# Minibinder recognition of a Pseudomonas type III secretion effector protein

The target is a type III secretion effector protein from Pseudomonas.

Target sequence: MSKLAAILSGSDQNKAQPQAQTSNANNPGSSPNAINYDNSAKRASGAGQSNAQQGGQASYSGQAGDVPKKRGPYSETELVDGFRQEGGTENCVTVGAIKAAMQKEGGPKEVYESVEESGDGFDVKMKDSDKIYHVSKAELDEAAQKSGFKGDNKEMLKDANFMYAVSAKREQEENGGSFGDALGALNHSQPAINGFKRLGLQNHVEQATARELANGAAGVIAQNDHVAAVLNGKVEDYGTLGRTPDAGVFALKLV

Starting minibinder, the initial reference: MIDLTEEEFDEIYAEQVELFKRLDKNPYGPRSDYARLNKLQGVEGNAGPKSQRHKEFLKAHLKQ

Backbone model:
């Protein structure tokens, strides 16, 4: 057996911590989800179990004067306590990228090149091109309902849901279909880089070692079929900080 | 950290290209394909120095 074949065949000790919960546990409504920690109680029950469609995340919705504000990077504590992915969702690629970007950059005013009120919503220019992405307030409300984001920090949830909506708009513009179709596409596994591409950050992402993230670089890991943000050297899953990244996992860092 | 030969990088490279093609065309691909992609990318990303050709491959795929 060649050296490469041996490496690829699993001498790696991945524990699949986030992954072990998605397969055999109670996967409510999405079998590929979802980090179903929850056989053992880590299914961060805040996300997804409430009626998100009825306005569980409606703090953003209907607020015509609620423009994203400059604020700067979010702290680890804010990102863990204030905003988390719902356990029944499969949008980990998008969530991981948003959390990493929030830690490195901040909210929409820091992550994007510009955000301006326009018509029935906002015009967003990302850092990777001159294209303008328009999101309506109705689309922002729909994204907030479908994201499954939970947490105690209303301003952070507004920022996270804003970035989720804009990521869906970019998905729609690049791949076609309705905005709802794009929200559905975000709620599925994808190559890890897609989360950052949909934020317009692809020129600010580098492949990294797991050690670089363990040492504090902002970014995500991808292990098994799951993606998670690494916050100050610790893997964040569904509102819980875990251990440092396993050696040898795929890592992307923001620069 | 593992030093890979150019041939070993080329093998990882070729399989990554095939997985990206499948996964881009079928966003509801099987979990095993995503797990395999993540494994290949992890081995490549944590390996030792890469040639300029392989650095350009990585940049191209990160920008797609």
């Amino acid at each position: 057996m060649s050296k490469l074949a041996a490496i690829l065949s699993g001498s790696d000790q991945n524990k699949a911590q986030p992954q072990a919960q998605t397969s055999n546990a109670n996967n409510p409504g999405s079998s590929p989800n979802a980090i179903n920690y929850d056989n053992s109680a880590k299914r961060a029950s805040g996300a997804g179990q409430s009626n998100a469609q009825q306005g569980g995340q409606a703090s953003y919705s209907g607020q015509a004067g609620d423009v994203p504000k400059k604020r700067g990077p979010y702290s680890e504590t804010e990102l863990v306590d204030g905003f988390r992915q719902e356990g029944g969702t499969e949008n980990c690629v998008t969530v991981g990228a948003i959390k990493a970007a929030m830690q490195k950059e901040g909210g929409p005013k820091e992550v994007y090149e510009s955000v301006e009120e326009s018509g029935d919503g906002f015009d967003v220019k990302m850092k990777d091109s001159d294209k303008i992405y328009h999101v309506s307030k109705a689309e922002l409300d729909e994204a907030a309902q479908k994201s499954g984001f939970k947490g105690d920090n209303k301003e952070m949830l507004k920022d996270a849901n804003f970035m989720y909506a804009v990521s869906a708009k970019r998905e729609q513009e690049e791949n076609g279909g309705s905005f709802g179709d794009a929200l559905g596409a975000l709620n599925h596994s994808q190559p890890a880089i897609n989360g950052f591409k949909r934020l317009g950050l692809q020129n600010h992402v580098e492949q990294a070692t797991a050690r670089e993230l363990a040492n504090g670089a902002a970014g995500v890991i991808a292990q098994n079929d799951h993606v998670a943000a690494v916050l100050n050297g610790k893997v964040e899953d569904y509102g819980t900080l875990g251990r440092t990244p396993d050696a040898g996992v795929f890592a992307l860092k923001l620069v | 950290m593992i030093d890979l030969t150019e041939e070993e990088f080329d093998e990882i490279y070729a399989e990554q290209v095939e997985l990206f093609k499948r996964l881009d065309k079928n966003p509801y691909g099987p979990r095993s394909d995503y797990a395999r992609l993540n494994k290949l990318q992890g081995v490549e990303g944590n390996a030792g120095p890469k040639s300029q050709r392989h650095k350009e491959f990585l940049k191209a795929h990160l920008k797609q």

All structures and outcomes here are predictions, with no affinity measurements behind them.

## Round 1: Pro27→Ala, Leu37→Lys

With Pro27→Ala and Leu37→Lys, the modelled interface deteriorates sharply. In the reference, binder Leu37 in helix 2 rests against target Pro191, while loop residue Pro27 only grazes target His188 and Ser189. The variant cannot be placed reliably, perhaps because lysine brings charge to a nonpolar contact.

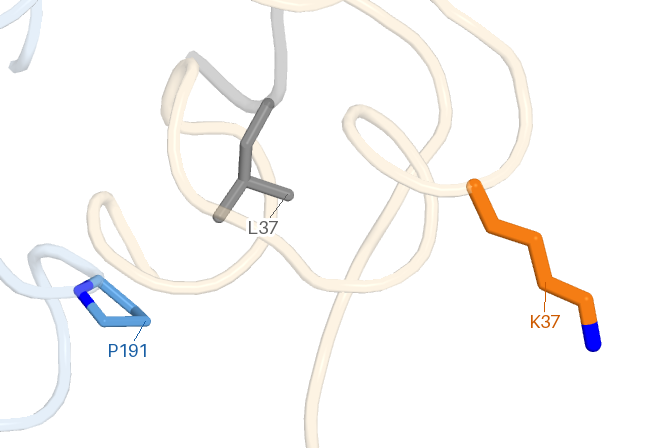
Leu37→Lys overlaid on the reference pose, with the old side chain gray, the new one orange and target Pro191 blue. These views use one predicted model apiece and draw its polar contacts as dashes; the text goes by what most predictions agree on, which may be fewer bonds.

## Round 2: Asn38→Leu, Gly42→Ser

Asn38→Leu and Gly42→Ser, both in helix 2, are predicted to destabilize the complex greatly. Binder Asn38 touches target Ala222 and hydrogen-bonds to the Asn224 backbone, a bond leucine's side chain cannot make. Serine may also crowd target Gly248, Val249 and Phe250, which glycine just skims. No dependable binding mode emerges.

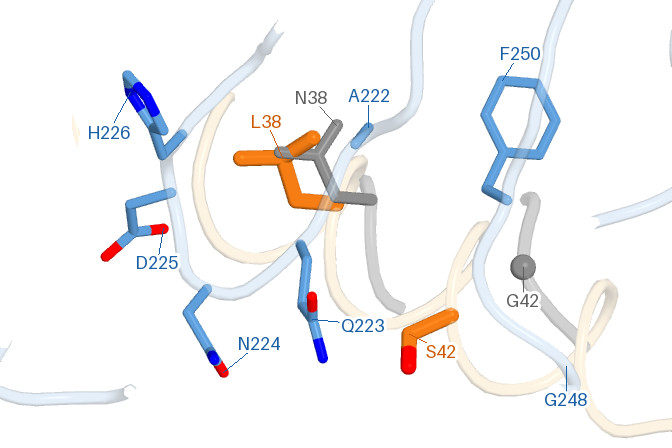
Asn38→Leu and Gly42→Ser with target Ala222, Asn224, Gly248 and Phe250.

## Round 3: Glu8→Phe, Asn38→Thr, Asn46→Val

The modelled interface deteriorates severely under Glu8→Phe, Asn38→Thr and Asn46→Val, leaving the binder's position uncertain. Binder Glu8 normally forms a salt bridge with target Lys3, Asn38 bonds to the target backbone at Asn224, and Asn46 does so at Ala210, Gly248 and Val249. Losing these polar anchors together is a plausible cause.

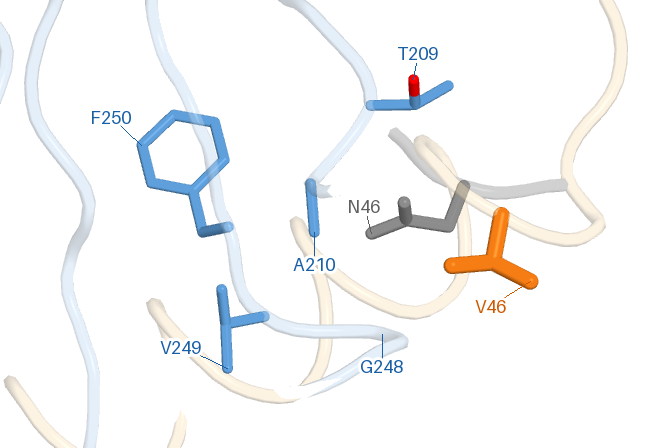
Asn46→Val overlaid on the reference pose, near target Thr209, Ala210, Gly248 and Val249.

## Round 4: Asp3→Asn, Glu44→Gln, His61→Tyr

With Asp3→Asn, Glu44→Gln and His61→Tyr, the modelled interface improves greatly, and this variant becomes the reference. Direct contacts explain little: binder Asn3 keeps the backbone hydrogen bond to target Lys3, and neither Gln44 nor Tyr61 engages the target steadily.

Elsewhere, binder Phe20 gains target Ile193, Leu23 meets target Pro191 and Asp24 hydrogen-bonds to target Asn194, although Asn46 leaves target Thr209. Removing negative charge may help the binder settle, but no single mutation can be credited.

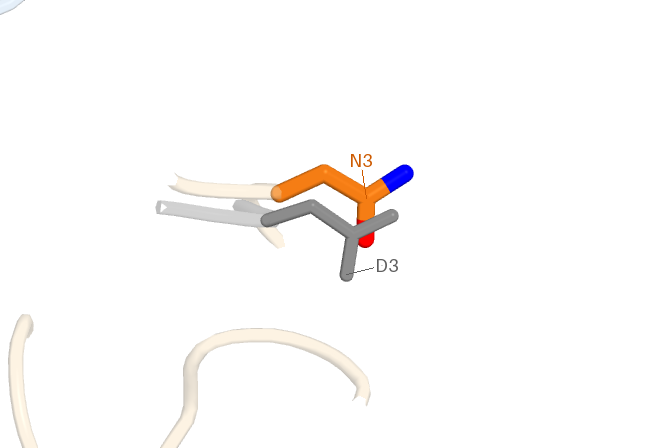
Asp3→Asn, with no target residue near enough to be drawn.

## Round 5: Ile2→Glu, Phe20→Leu, Ala35→Leu

Together, Ile2→Glu, Phe20→Leu and Ala35→Leu are predicted to destabilize the complex strongly. In the reference, binder Ile2 lies against target Ile7, Phe20 covers target Pro191 and Ile193, and Ala35 fits beside target Asn224. Added charge, reduced nonpolar coverage and extra bulk, respectively, could explain why the variant finds no clear placement.

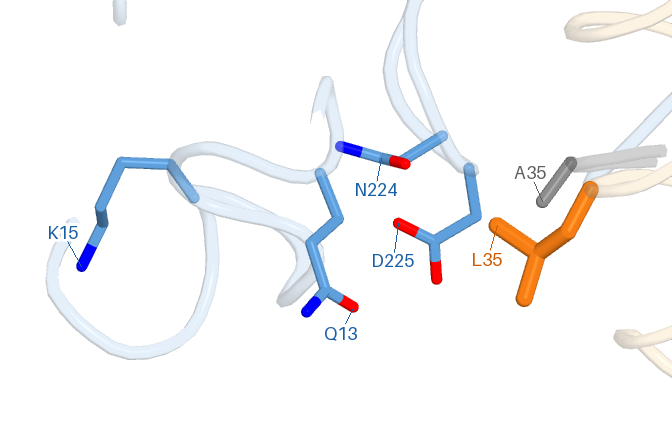
Ala35→Leu with target Gln13, Lys15, Asn224 and Asp225.

## Round 6: Tyr28→Thr, Tyr34→Ile

After Tyr28→Thr and Tyr34→Ile, the modelled interface deteriorates markedly. Both binder tyrosines lean on target His188 and hydrogen-bond to the target backbone, Tyr28 at Ala185 and Tyr34 at Ser189. Their replacements still touch this region but lose those bonds, and the binder also releases target Ile193 and Asn194. Packing alone seems a poor substitute for tyrosine's reach and hydroxyl group.

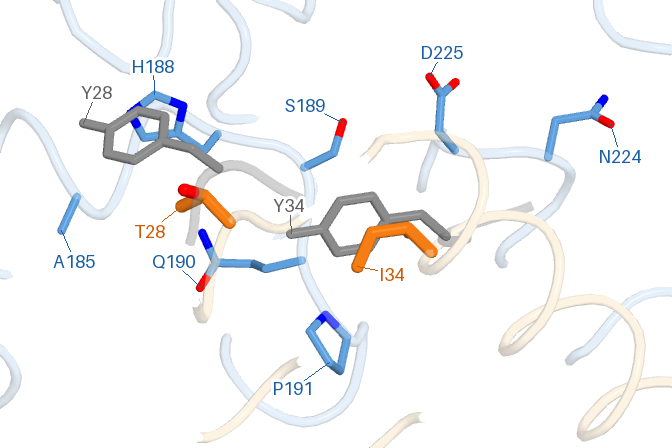
Tyr28→Thr and Tyr34→Ile with target Ala185, His188, Ser189, Gln190 and Pro191.

## Round 7: Glu8→Gln, Glu11→Gly

Glu8→Gln and Glu11→Gly are predicted to destabilize the complex substantially, and no reliable arrangement is found. Both glutamates of binder helix 1 contact target Leu4, and Glu8 pairs with target Lys3. Glutamine cannot form that salt bridge, while glycine removes a packing surface and may loosen the helix.

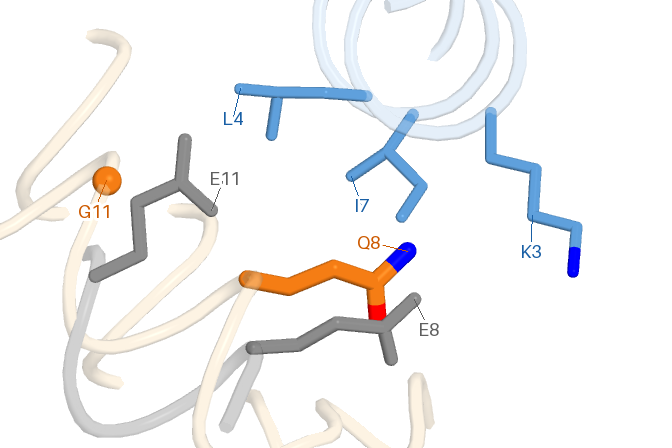
Glu8→Gln and Glu11→Gly with target Lys3, Leu4 and Ile7.

## Round 8: Arg31→Lys, Gly45→Asp

Combining Arg31→Lys with Gly45→Asp makes the modelled interface deteriorate sharply. Binder Arg31 reaches target Glu90, Asp225 and the Gln19 backbone, while the binder backbone at Gly45 hydrogen-bonds to target Gln207. The variant's contacts are too uncertain to describe. Lysine has less reach, and aspartate may disturb a backbone geometry that glycine permits.

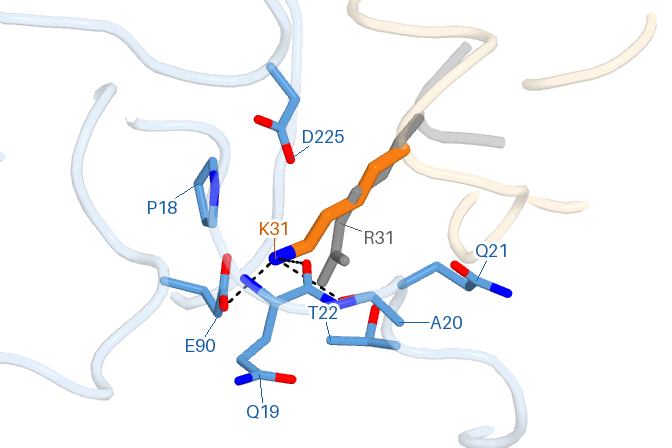
Arg31→Lys with target Gln19, Glu90 and Asp225.

## Round 9: Phe20→Gln, Arg36→Lys

Phe20→Gln with Arg36→Lys is predicted to destabilize the complex. Binder Lys36 preserves the contact with target Leu8, but Gln20 loses target Ile193 and only brushes Pro191, suggesting that this patch prefers a nonpolar partner. The binder shifts, making new contacts along the target's N-terminal helix but breaking the salt bridge to target Lys3.

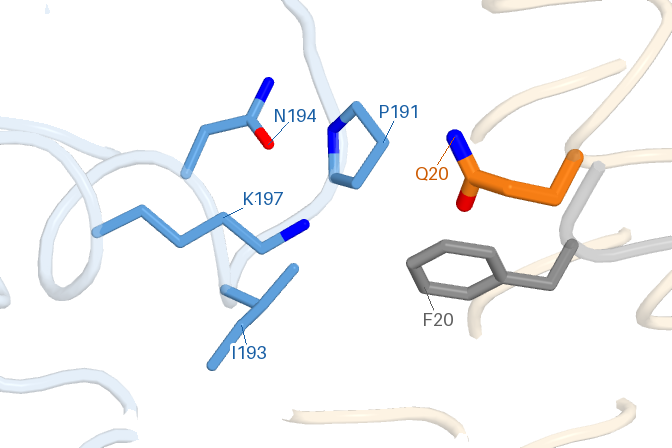
Phe20→Gln with target Pro191, Ile193, Asn194 and Lys197.

## Round 10: Lys50→Met, Lys63→Arg

The modelled interface deteriorates greatly with Lys50→Met and Lys63→Arg. Binder position 50 loses a marginal contact with target Gln207, and position 63 trades a hydrogen bond to target Asn203 for a glancing approach. The binder moves, bringing its Leu58 onto target Gln207 but losing bonds to target Asn194 and Ala185. Conserving charge at 63 does not guarantee the same interaction.

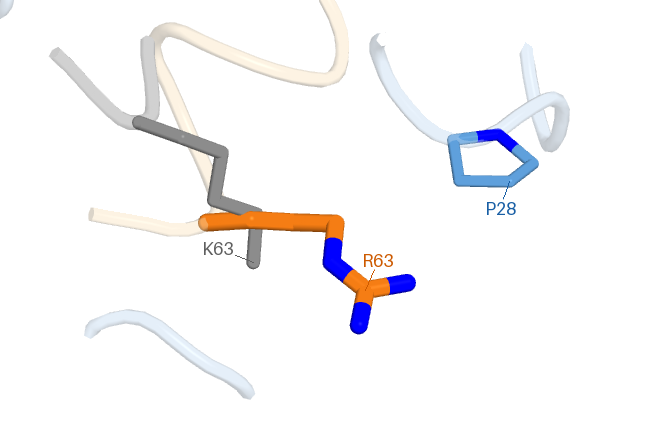
Lys63→Arg near target Pro28, with the reference binder overlaid on the new pose.

## Round 11: Arg31→Lys, Leu58→Ile

Arg31→Lys and Leu58→Ile are predicted to stabilize the complex, and both pass into the reference. Binder Lys31 gives up the bond to target Gln19 but keeps the salt bridge with target Glu90 and the contact with Asp225. In helix 3, Ile58 settles against target Gln207, which leucine scarcely reached, and binder Gln44 gains a hydrogen bond to the same residue.

The closer fit around target Gln207 may account for the gain. Since Lys31 is accommodated here, Gly45→Asp becomes the likelier culprit in round 8.

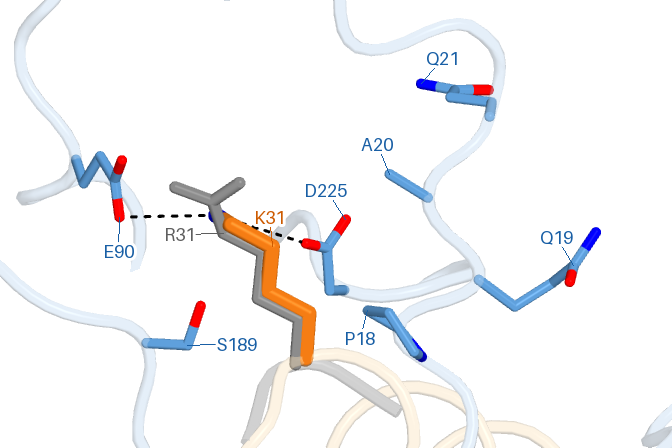
Arg31→Lys with target Gln19, Glu90, Ser189 and Asp225.

## Round 12: Phe20→Asn, Asn46→Phe

Under Phe20→Asn and Asn46→Phe, the modelled interface deteriorates severely, with no well-defined complex remaining. A small polar group replaces the ring on target Pro191 and Ile193, while a ring replaces the amide at the target backbone of Ala210, Gly248 and Val249. Each site probably receives chemistry that suits it poorly.

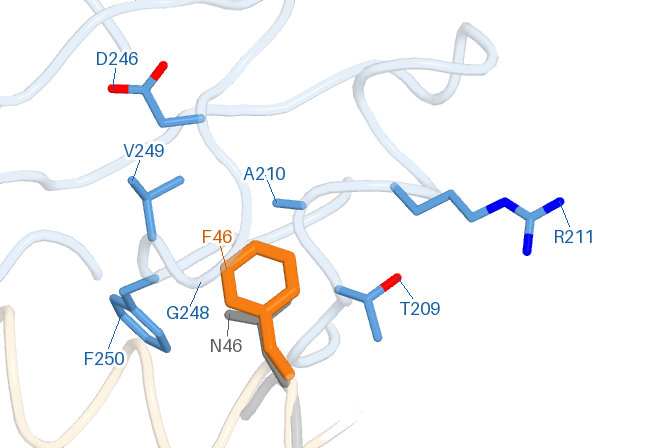
Asn46→Phe overlaid on the reference pose, near target Ala210, Gly248 and Val249.

## Round 13: Asn3→Asp, Lys31→Arg

The reversions Asn3→Asp and Lys31→Arg are predicted to destabilize the complex strongly. Binder Asp3 keeps its backbone bond to target Lys3, and Arg31 adds a salt bridge with target Asp225 to that with Glu90, so local contacts do not explain the result. The binder does shift, however, and its Gln44 loses the bond to target Gln207.

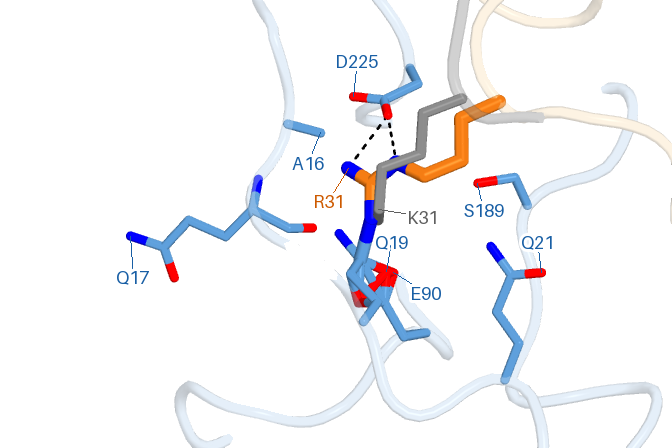
Lys31→Arg with target Gln19, Glu90 and Asp225.

## Round 14: Asp24→Ala, Asp33→Gly

With Asp24→Ala and Asp33→Gly, the modelled interface deteriorates steeply and the binding geometry becomes uncertain. Alanine cannot reproduce the hydrogen bond from binder Asp24 to target Asn194. Binder Asp33 has no lasting target contact, so any harm from glycine may come through a more flexible helix 2.

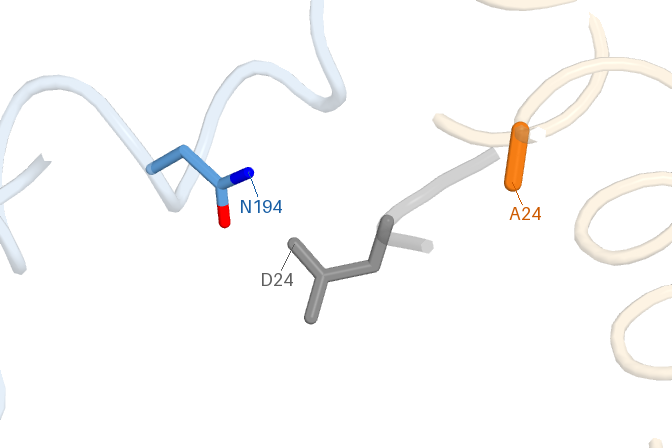
Asp24→Ala overlaid on the reference pose, beside target Asn194.

## Round 15: Glu8→Val, Lys39→Pro

Glu8→Val plus Lys39→Pro is predicted to destabilize the complex greatly. Valine removes the charge that pairs with target Lys3. Proline replaces a side chain resting on target Leu8 and probably distorts binder helix 2. Either could explain the absence of a trustworthy placement.

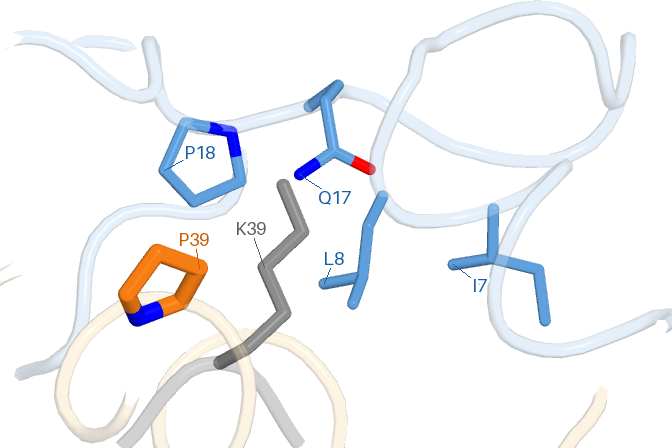
Lys39→Pro with target Ile7, Leu8, Gln17 and Pro18.

## Round 16: Lys31→Arg, Asn38→Phe

The modelled interface deteriorates markedly after Lys31→Arg and Asn38→Phe. Binder Arg31 adds contact with target Tyr37 and a salt bridge with target Asp225. Binder Phe38 spreads over target Ala222, Asp225 and Val227 but lacks the bond to the Asn224 backbone. Contacts with target Ala185, Ile193 and Asn194 also lapse, suggesting that local gains come at the expense of the wider fit.

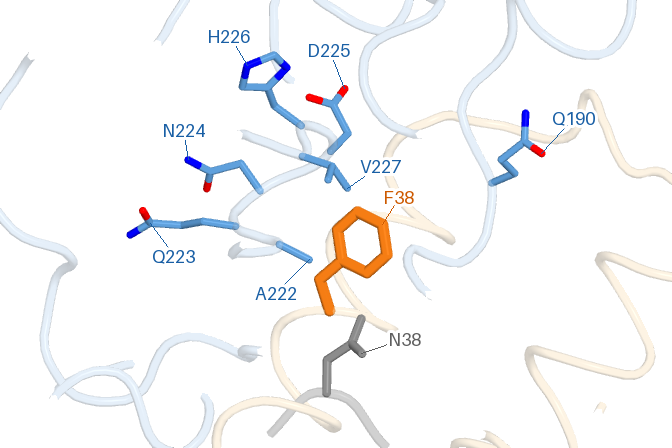
Asn38→Phe with target Ala222, Asn224, Asp225 and Val227.

## Round 17: Ser32→Lys, Gln44→Leu

Ser32→Lys and Gln44→Leu are predicted to destabilize the complex substantially. Binder position 32 has no persistent target contact before or after, while Leu44 forfeits the hydrogen bond to target Gln207. The binder's Gly45 backbone picks up that partner and Tyr61 reaches target Phe250, but the bond to target Asn194 is lost. The new contacts apparently fail to compensate.

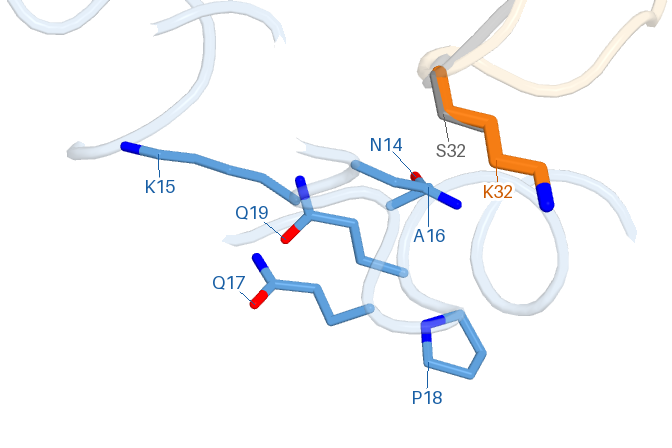
Ser32→Lys beside the target segment from Asn14 to Gln19.

## Round 18: Ile2→Ala, Asp33→Lys, Gln44→Phe

Following Ile2→Ala, Asp33→Lys and Gln44→Phe, the modelled interface deteriorates sharply. None of the new residues holds the target steadily, whereas binder Ile2 touched target Ile7 and Gln44 bonded to target Gln207. Binder Asn46 also loses its bond to target Ala210. These losses are plausible causes, though the charge reversal at 33 may contribute.

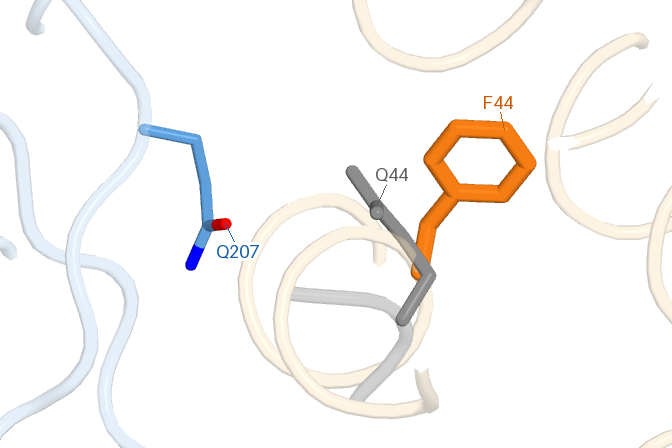
Gln44→Phe beside target Gln207.

## The final design

The best design is the reference from round 11, carrying Asp3→Asn, Arg31→Lys, Glu44→Gln, Leu58→Ile and His61→Tyr. Its modelled interface improves greatly on the starting one and is predicted with confidence.

Final sequence: MINLTEEEFDEIYAEQVELFKRLDKNPYGPKSDYARLNKLQGVQGNAGPKSQRHKEFIKAYLKQ

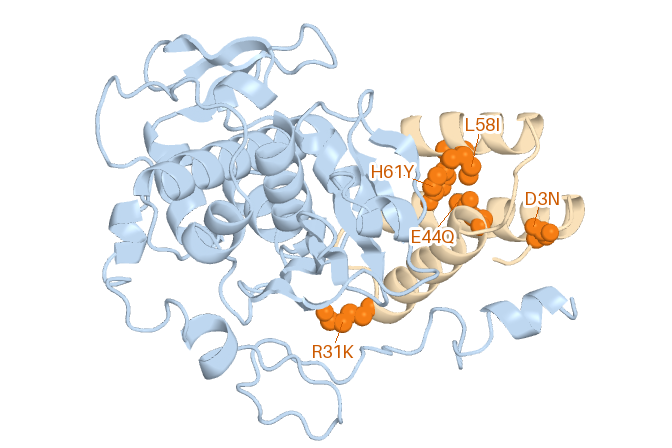
The final complex, with the target pale blue, the binder pale orange and the side chains that differ from the start as orange spheres.

## What this target wants from a binder

Because the mutations come in groups, preferences at individual positions are inferences. Along the target's N-terminal helix, the predictions favor an acidic binder residue at 8, opposite target Lys3, and nonpolar contact from binder Ile2, Ile12, Leu40 and Val43 over target Leu4, Ile7 and Leu8. Around target Pro191 they favor hydrophobic binder residues, Phe20 and Leu37, with Asp24 bonding to target Asn194.

Exposed target backbone appears best served by the hydrogen-bonding side chains of binder Tyr28, Tyr34, Asn38 and Asn46. The favored binder also has a neutral Asn3, sets Lys31 against target Glu90, flanks target Gln207 with Gln44 and Ile58, and offers Lys63 to target Asn203.

The predictions disfavor hydrophobic replacements for polar anchors, polar or charged groups on nonpolar patches, new glycines or prolines within helices, and probably aspartate at binder position 45. They favor preserving the fit across all these sites over adding a salt bridge or a larger side chain at any one.